Fitting an antibody to a nucleotidyltransferase domain

We start with an antibody Fv that sits across the helices and strands of a polymerase beta nucleotidyltransferase domain-containing protein from Burkholderiales.

The target sequence: MRKTSGVADVLTTALTPLEKQIAVAFIFGSVAQGRESATSDIDVMLIGSLGFDDAVRHLWPLQPSLSREINPQVFSCEQFAARVDEPFFRDVLGKPKLFLIGGNDELAELVGGEP

The starting design: VH: EVQLVQSGAEVKKPGESLKISCKGSGYSVTSHLVGWVRQMPGKGLEWMGYILLDDSLTRYSEKFKVQVTISADKSISTAYLQWSSLKASDTAMYYCARLDEETKYSPAFAVWGQGTLVTVSS VL: DIVMTQTPLSLSVTPGQPASISCRSSQSLKNSNSLSYLHWYLQKPGQSPQLLIYEISRRYSGVPDRFSGSGSGTDFTLKISRVEAEDVGVYYCMQYLHLLYTFGQGTKVEIK

Predicted structure:
Amino acid sequence: MRKTSGVADVLTTALTPLEKQIAVAFIFGSVAQGRESATSDIDVMLIGSLGFDDAVRHLWPLQPSLSREINPQVFSCEQFAARVDEPFFRDVLGKPKLFLIGGNDELAELVGGEP
Amino acid sequence: EVQLVQSGAEVKKPGESLKISCKGSGYSVTSHLVGWVRQMPGKGLEWMGYILLDDSLTRYSEKFKVQVTISADKSISTAYLQWSSLKASDTAMYYCARLDEETKYSPAFAVWGQGTLVTVSS
Amino acid sequence: DIVMTQTPLSLSVTPGQPASISCRSSQSLKNSNSLSYLHWYLQKPGQSPQLLIYEISRRYSGVPDRFSGSGSGTDFTLKISRVEAEDVGVYYCMQYLHLLYTFGQGTKVEIK
Repeated sequence: MRKTSGVADVLTTALTPLEKQIAVAFIFGSVAQGRESATSDIDVMLIGSLGFDDAVRHLWPLQPSLSREINPQVFSCEQFAARVDEPFFRDVLGKPKLFLIGGNDELAELVGGEP
Repeated sequence: EVQLVQSGAEVKKPGESLKISCKGSGYSVTSHLVGWVRQMPGKGLEWMGYILLDDSLTRYSEKFKVQVTISADKSISTAYLQWSSLKASDTAMYYCARLDEETKYSPAFAVWGQGTLVTVSS
Repeated sequence: DIVMTQTPLSLSVTPGQPASISCRSSQSLKNSNSLSYLHWYLQKPGQSPQLLIYEISRRYSGVPDRFSGSGSGTDFTLKISRVEAEDVGVYYCMQYLHLLYTFGQGTKVEIK
């Protein structure tokens, strides 16, 4: 499994102020699949009580130093759980992820509805 | 309840500067993102850009990024749209908009100001 | 950039009859690493735009259930099951992708 630990570490550090508001966060898409180019966008899933503007506030300042766009996808835990059968969510859940906050156990709890 | 109140209509001449405002009020503080939309007379809606009030971080539509400046004063929950030198082609209605609790994750602009008519003529 | 194309551009409807408005995007959700959302707005004569449908098919609070949205990929549809006089105005689709918004050109709905 190829990892881009430098990008993941930078993002994890930037999300630290939001830790209590994030149940699960991970990189998905081409970066997580190991198919990235130097110009690939960084797709980030953020699930918790944070809002879209919280995600942008902490992630967008990283774009110049990374020379890449960061595309956050933000959901509440309730929204995510209710939508897991939709094609986009099934695709994301079935493919490699680089976790920033939480891991597979925490994600499985969201999908299964177990508090 | 979140409300957006825009500054009053403006009549200006080409070459003049202008700064119009969009002030938020109400109980919702979960979104600080304010967008701007232009509607030229008889035309459709055009997205201009948005700003995060707290950080003054901005994102512009490519068409508008050199034509206007979007700014904010977070202490009074106000966003601004500003021209340094108006042109007749800037004659339009300008709307501001914000997210609400229902749409903040979509994100979809659900709360709209009443609009500010800007007329630029000699 | 995303281009949103609406059809028809103008629609005259007999009161009580259904209406359908199509919106086509230049970029497909199937080929994106990001979820793309499509929203529908109504601008009644002399008024600010108002949100009708968000996330393709979700009715905004207070919107009558005669409005429905559907679609996937590049093709999206707003339906009004029974047009009423108060539904007159210009309908816009708007797509959110990569932190940017793009409106369609609008569809004017009139009562005949």

All structures and binding outcomes here are computational estimates, and none has been measured. Numbering runs sequentially along each chain, without an antibody scheme, and residues with no chain label belong to the target.

The second heavy-chain loop lies against the helix carrying Asp53, Arg57 and Trp60, while both chains close around Phe52. The third heavy-chain loop reaches Val74 and Phe75, and the first light-chain loop covers Phe75, Phe88 and Phe89. Each candidate is built from the best design so far and compared with it.

We begin with heavy-chain Thr30Ser and light-chain Asn33Tyr. The threonine grazes Asp53, and the asparagine rests on Gly29. Predicted binding is about the same, so the starting design stays. The serine finds no lasting partner and the tyrosine still rests on Gly29, suggesting that the ring adds little.

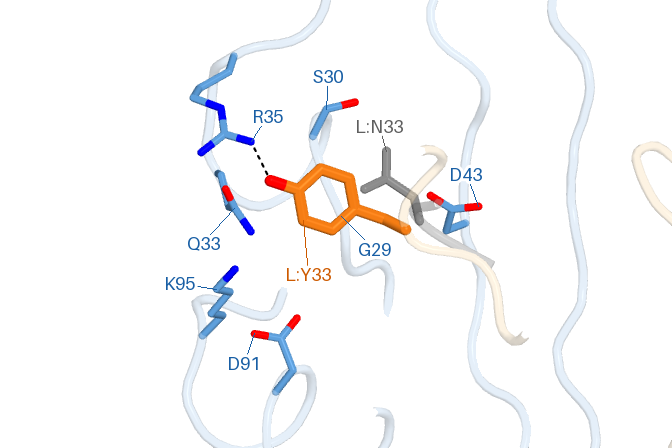
Light-chain Asn33Tyr near Gly29, Asp43 and Asp91, with the old side chain gray, the new one orange and target residues blue. Throughout, dashed lines are the polar contacts of just the one model drawn; the text goes by what most predictions agree on, which may be fewer bonds.

Next comes heavy-chain Leu52Lys/Tyr105Met with light-chain Asn33Lys/Arg58Tyr. The leucine touches Asp53 and Arg57, and the original tyrosine hydrogen-bonds to the Leu50 backbone while lying along Val74 to Ser76. The asparagine meets Gly29, and the arginine sits near Arg83. This candidate underperforms badly in silico. It has no reliable pose to explain why, although a lysine beside Arg57 could be repelled.

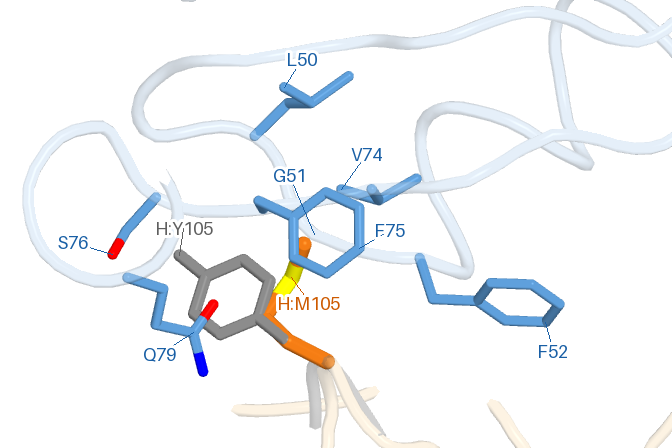
Heavy-chain Tyr105Met, overlaid on the earlier design's pose, near Leu50, Val74 and Phe75.

Now take heavy-chain Ser106Thr with light-chain Asn33Ser, changing a serine with no regular partner and the asparagine on Gly29. The prediction hardly moves, and neither is kept. The threonine makes no steady contact and the new serine only brushes Phe88, so both probably contribute little.

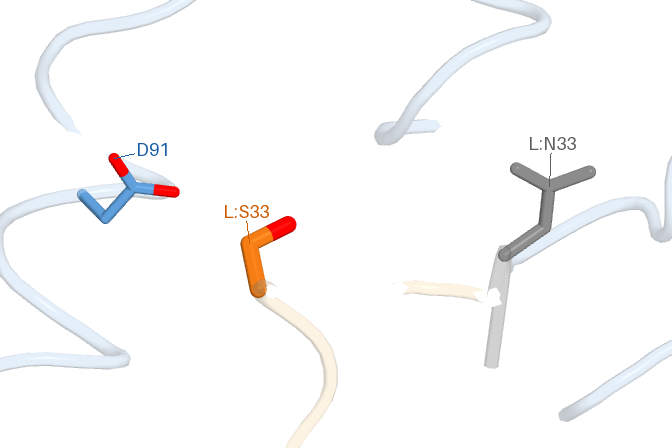
Light-chain Asn33Ser and Asp91, with the old binder overlaid on the new pose.

Light-chain Asn33Ser returns with heavy-chain His32Gly. The asparagine touches Gly29, and the histidine hydrogen-bonds to Asp53 through its own backbone. By the score, this is roughly a tie, and the start stands. Glycine keeps the bond, which needs no side chain, while the serine skims Phe28, Gly29, Asp43 and Phe88.

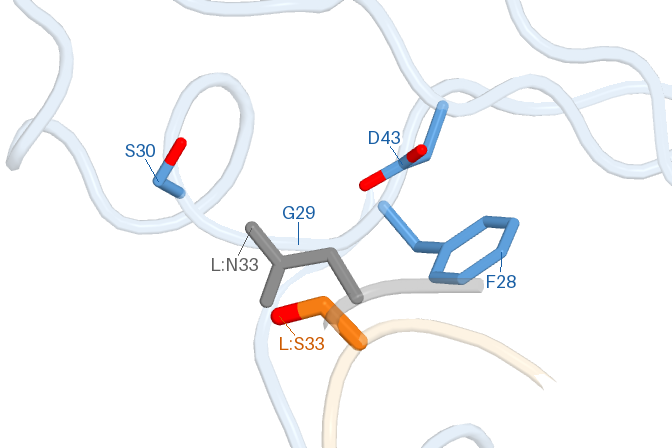
Light-chain Asn33Ser beside Phe28, Gly29, Ser30 and Asp43.

Light-chain Asn33Ser/Arg58Tyr alters the Gly29 contact and removes a positive charge close to Arg83. It is predicted to bind about as well as the start, which remains in place. The serine settles against Phe28 and Phe88, and the tyrosine hydrogen-bonds to Arg83 and Glu86. These attractive contacts do not explain the flat result.

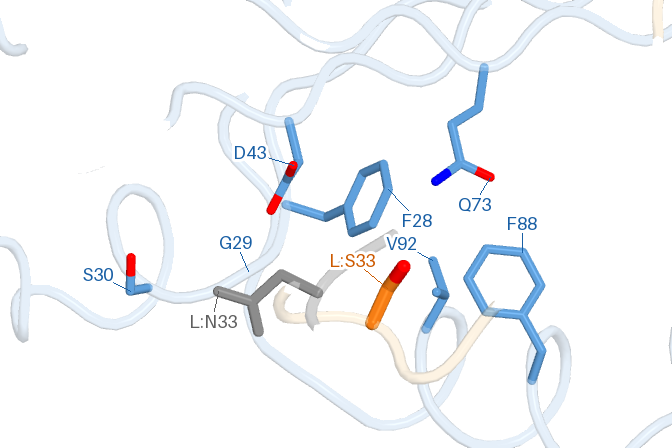
Light-chain Asn33Ser among Phe28, Gly29, Asp43 and Phe88.

Heavy-chain Leu52Phe/Asp55Gln replaces the leucine against Asp53 and Arg57 and an aspartate salt-bridged to Arg57. The candidate performs much like the start in silico and is set aside. The ring touches Asp53 and Val56, and the glutamine leans on Arg57. The lost salt bridge seems either dispensable or offset by the new packing.

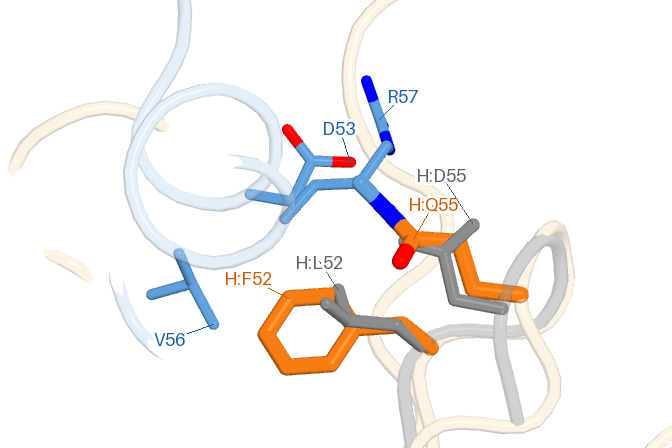
Heavy-chain Leu52Phe/Asp55Gln with Asp53, Val56 and Arg57.

Consider heavy-chain His32Ser with light-chain Asn33Ser/Ser34Gly/Arg58Tyr. In order, the old residues bond to Asp53, touch Gly29, bond to Asp43 and approach Arg83. This is a poorer predicted binder, and its placement is uncertain. The other positions have tolerated change, so suspicion falls on the glycine, which removes a hydroxyl and may loosen the loop.

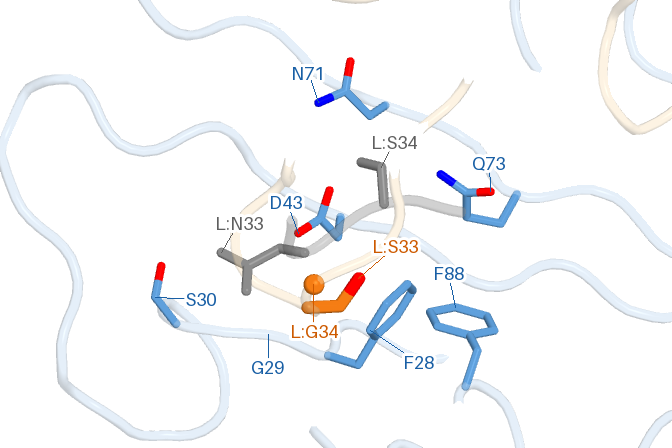
Light-chain Asn33Ser/Ser34Gly near Gly29, Asp43, Asn71 and Phe88.

Another candidate combines heavy-chain His32Asn/Tyr105Lys with light-chain Tyr37Arg/Leu99Ser. The histidine bonds to Asp53, the heavy-chain tyrosine to the Leu50 backbone and the light-chain tyrosine to Arg83, while the leucine touches Phe52 and Trp60. It is predicted to bind far more tightly and becomes the best design so far.

The lysine hydrogen-bonds to the backbones of Ser49 and Leu50. The arginine bonds to Gln73 and the Val74 backbone while lying against Phe75. The asparagine preserves the Asp53 bond, and the serine retains Trp60. Long, positively charged donors suit exposed backbone carbonyls, a plausible reason for the gain, though this candidate cannot assign credit to any one mutation.

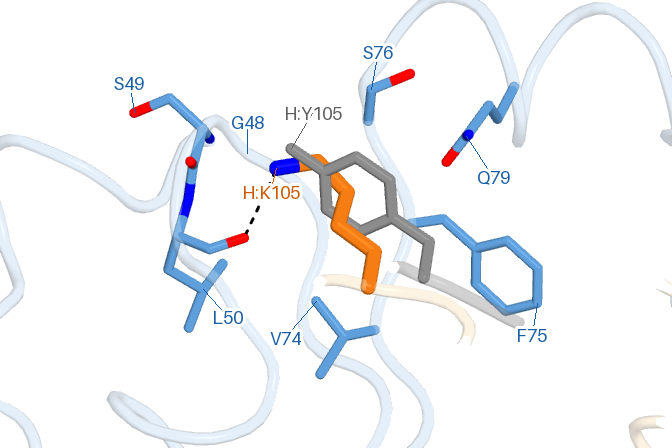
Heavy-chain Tyr105Lys with Ser49, Leu50, Val74, Phe75 and Ser76.

On this new background come heavy-chain Tyr50Arg and light-chain Ser34Gly/Tyr96Asn/His98Leu. The tyrosines rest on Trp60 and Phe52 respectively, the serine now only grazes Asp43 and Phe88, and the histidine bonds to Asp41 and Asn71. The result is far inferior by the score, with no dependable pose. Removing aromatic packing and polar groups together may be responsible.

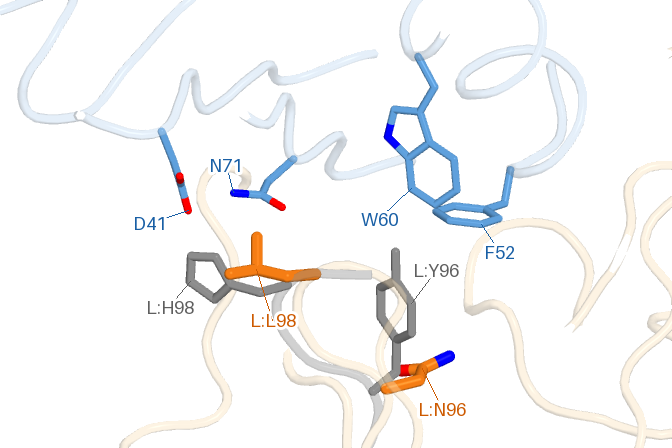
Light-chain Tyr96Asn/His98Leu, overlaid on the earlier design's pose, near Asp41, Phe52, Trp60 and Asn71.

Heavy-chain Glu101Asp with light-chain Arg58Tyr changes a glutamate without a steady partner and an arginine that now just reaches Gln79. The pair outperforms the best design so far in silico, and both are carried forward. The aspartate also lacks a partner and the tyrosine only brushes Arg83, so the contacts leave this gain unexplained.

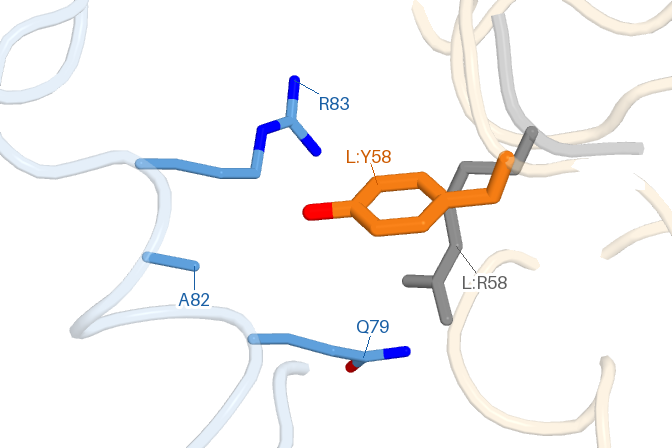
Light-chain Arg58Tyr beside Gln79, Ala82 and Arg83.

Now heavy-chain Ser106Thr accompanies light-chain Arg37Tyr. The serine has no lasting contact, while the arginine engages Gln73, Val74 and Phe75. These mutations are predicted to impair binding severely. The tyrosine touches Gln73 but makes none of the arginine's hydrogen bonds. Since the threonine remains uninvolved and was tolerated earlier, losing the arginine is the likely cause.

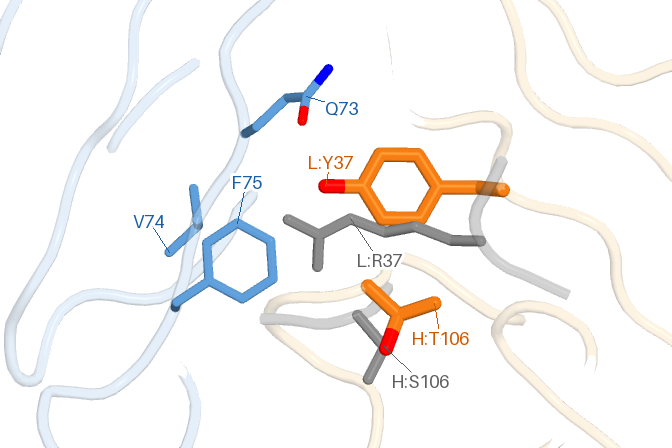
Light-chain Arg37Tyr and heavy-chain Ser106Thr with Gln73, Val74 and Phe75.

Next is heavy-chain Asp54Gln/Asp55Tyr with light-chain Arg37Thr/Ser99Gly. The first aspartate grazes Arg57 and the second forms a salt bridge with it. The arginine holds Gln73 to Phe75, and the serine touches Trp60. This is a much poorer predicted binder. The tyrosine lies on Arg57, but the glutamine and threonine lose steady contact, and the glycine scarcely reaches Trp60. Threonine is probably too short to replace the arginine, although the other mutations may share the blame.

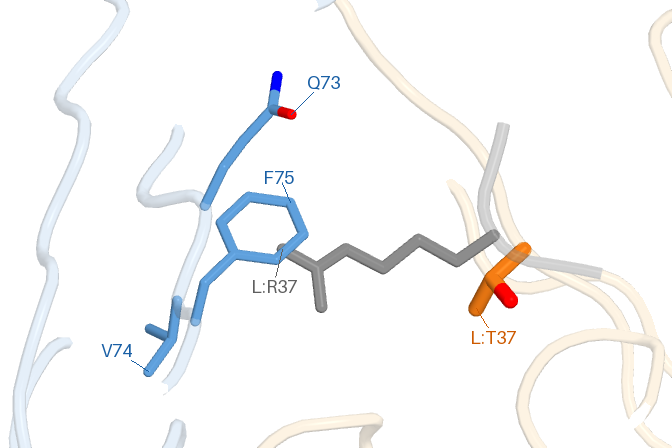
Light-chain Arg37Thr opposite Gln73, Val74 and Phe75.

Heavy-chain Leu52Ile/Asp55Val changes the leucine, now against Val56 and Arg57, and the aspartate salt-bridged to Arg57. It is predicted to improve binding and becomes the best design so far. The isoleucine meets Asp53 and Val56, and the valine rests on Arg57. Compact, branched hydrophobic side chains may fit this helix better than the earlier phenylalanine and glutamine, though the background differs and neither mutation is tested alone.

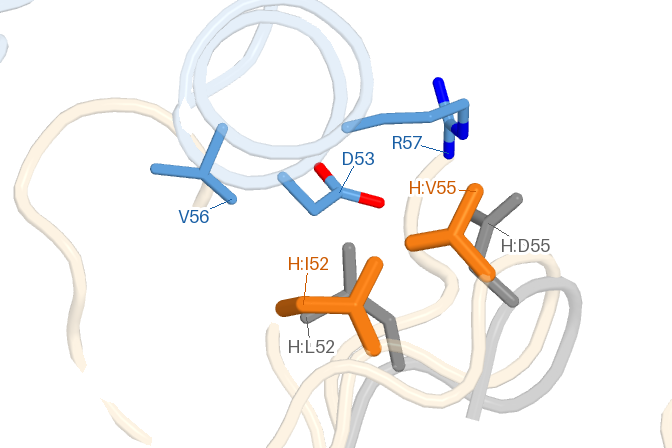
Heavy-chain Leu52Ile/Asp55Val with Asp53, Val56 and Arg57.

Heavy-chain Thr30Glu/Pro107Glu replaces a threonine now without steady contact and a proline against Phe52. The candidate is predicted to bind far more weakly. The first glutamate finds no partner and the second still touches Phe52, but heavy-chain Lys105 loses its packing with Ser49 and Leu50, and light-chain Arg37 loses its Val74 bond. Exchanging a rigid proline for a charge beside an aromatic ring may unsettle the loop and its neighbors.

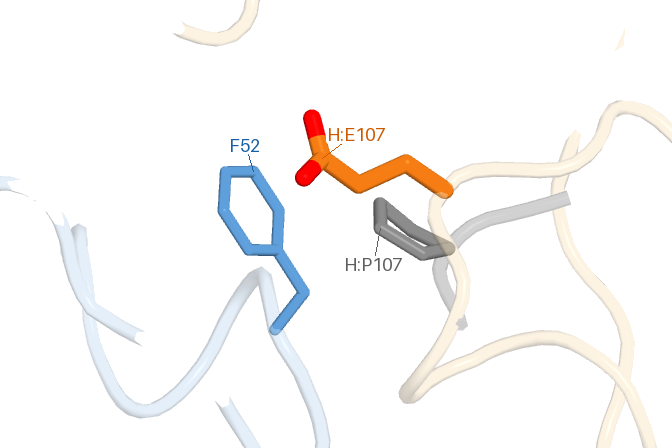
Heavy-chain Pro107Glu next to Phe52.

Take heavy-chain Lys105Tyr with light-chain Asn33Asp. The lysine bonds to the Ser49 and Leu50 backbones, and the asparagine lightly touches the surface around Gly29 and Asp43. This pair underperforms in silico. The tyrosine keeps contact along Val74 to Ser76 but lacks those bonds, and the aspartate lies on Gly29 near the acidic Asp43 and Asp91. Lost bonds, charge repulsion or both could account for the drop.

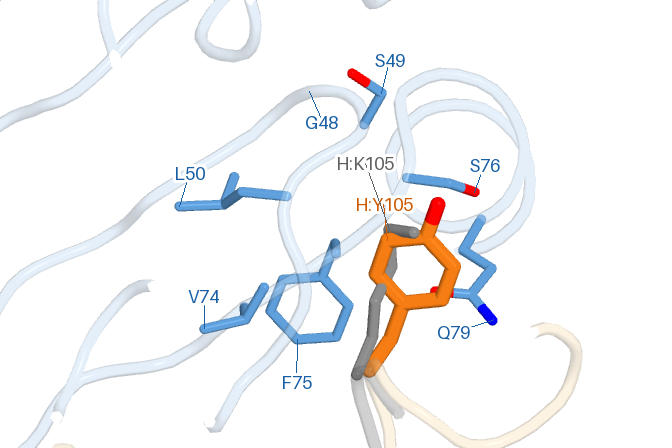
Heavy-chain Lys105Tyr among Ser49, Leu50, Val74, Phe75 and Gln79.

Heavy-chain Lys104Ile comes with light-chain Asn33His. The lysine rests on Gly51 and shares a backbone-to-backbone hydrogen bond with Phe52, while the asparagine skims the Gly29 region. The candidate is inferior by the score. The isoleucine preserves both interactions, and the histidine touches Gly29 and bonds to Gln33, so the contacts offer no clear reason.

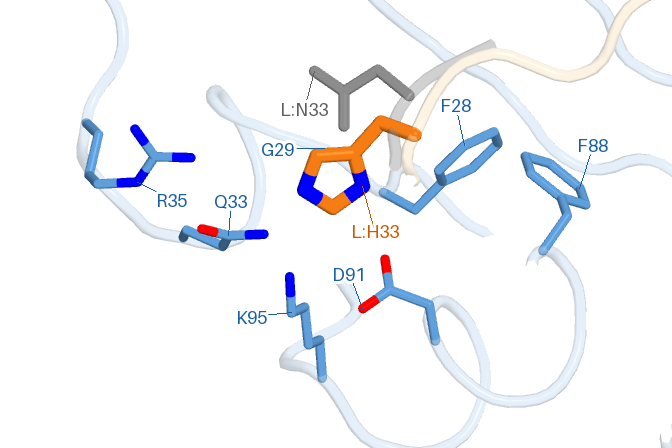
Light-chain Asn33His near Gly29, Gln33, Phe88 and Asp91.

The best design overall therefore carries heavy-chain His32Asn/Leu52Ile/Asp55Val/Glu101Asp/Tyr105Lys and light-chain Tyr37Arg/Arg58Tyr/Leu99Ser. Its interface is modelled with confidence, and it is predicted to bind far more tightly than the start.

Its sequence: VH: EVQLVQSGAEVKKPGESLKISCKGSGYSVTSNLVGWVRQMPGKGLEWMGYIILDVSLTRYSEKFKVQVTISADKSISTAYLQWSSLKASDTAMYYCARLDDETKKSPAFAVWGQGTLVTVSS VL: DIVMTQTPLSLSVTPGQPASISCRSSQSLKNSNSLSRLHWYLQKPGQSPQLLIYEISYRYSGVPDRFSGSGSGTDFTLKISRVEAEDVGVYYCMQYLHSLYTFGQGTKVEIK

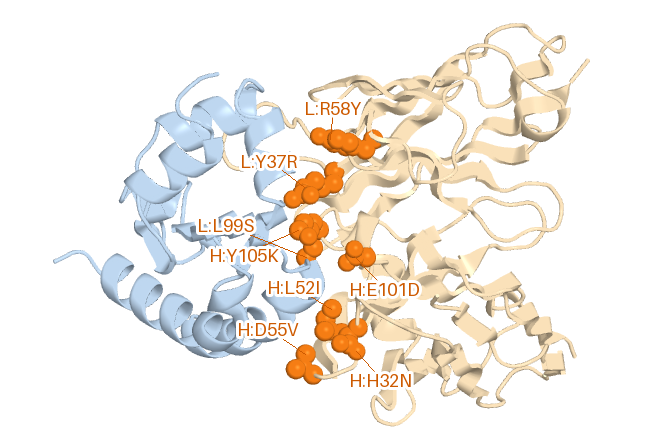
The whole final complex, with the target pale blue, the binder pale orange and side chains that differ from the start as orange spheres.

So what does this target want? The predictions favor long, positively charged hydrogen-bond donors that reach its backbone. The evidence is strongest for light-chain Arg37, against Gln73 to Phe75, with support also for heavy-chain Lys105 at Ser49 and Leu50. Along the helix they favor the branched hydrophobic pair of heavy-chain Ile52 and Val55, while heavy-chain Asp54 supplies a salt bridge to the target's Arg57. The favored design also surrounds Phe52 with heavy-chain Leu33, heavy-chain Pro107 and light-chain Tyr96, sets heavy-chain Tyr50 against Trp60, and covers Phe75, Phe88 and Phe89 with light-chain Leu35.

The cautions are inferences from combined mutations. The predictions disfavor replacing either long donor, stripping the aromatic contacts from Phe52 and Trp60, or putting glycine at light-chain position 34. They also argue against charge in unsuitable surroundings: glutamate against Phe52, lysine beside Arg57, or aspartate near Asp43 and Asp91.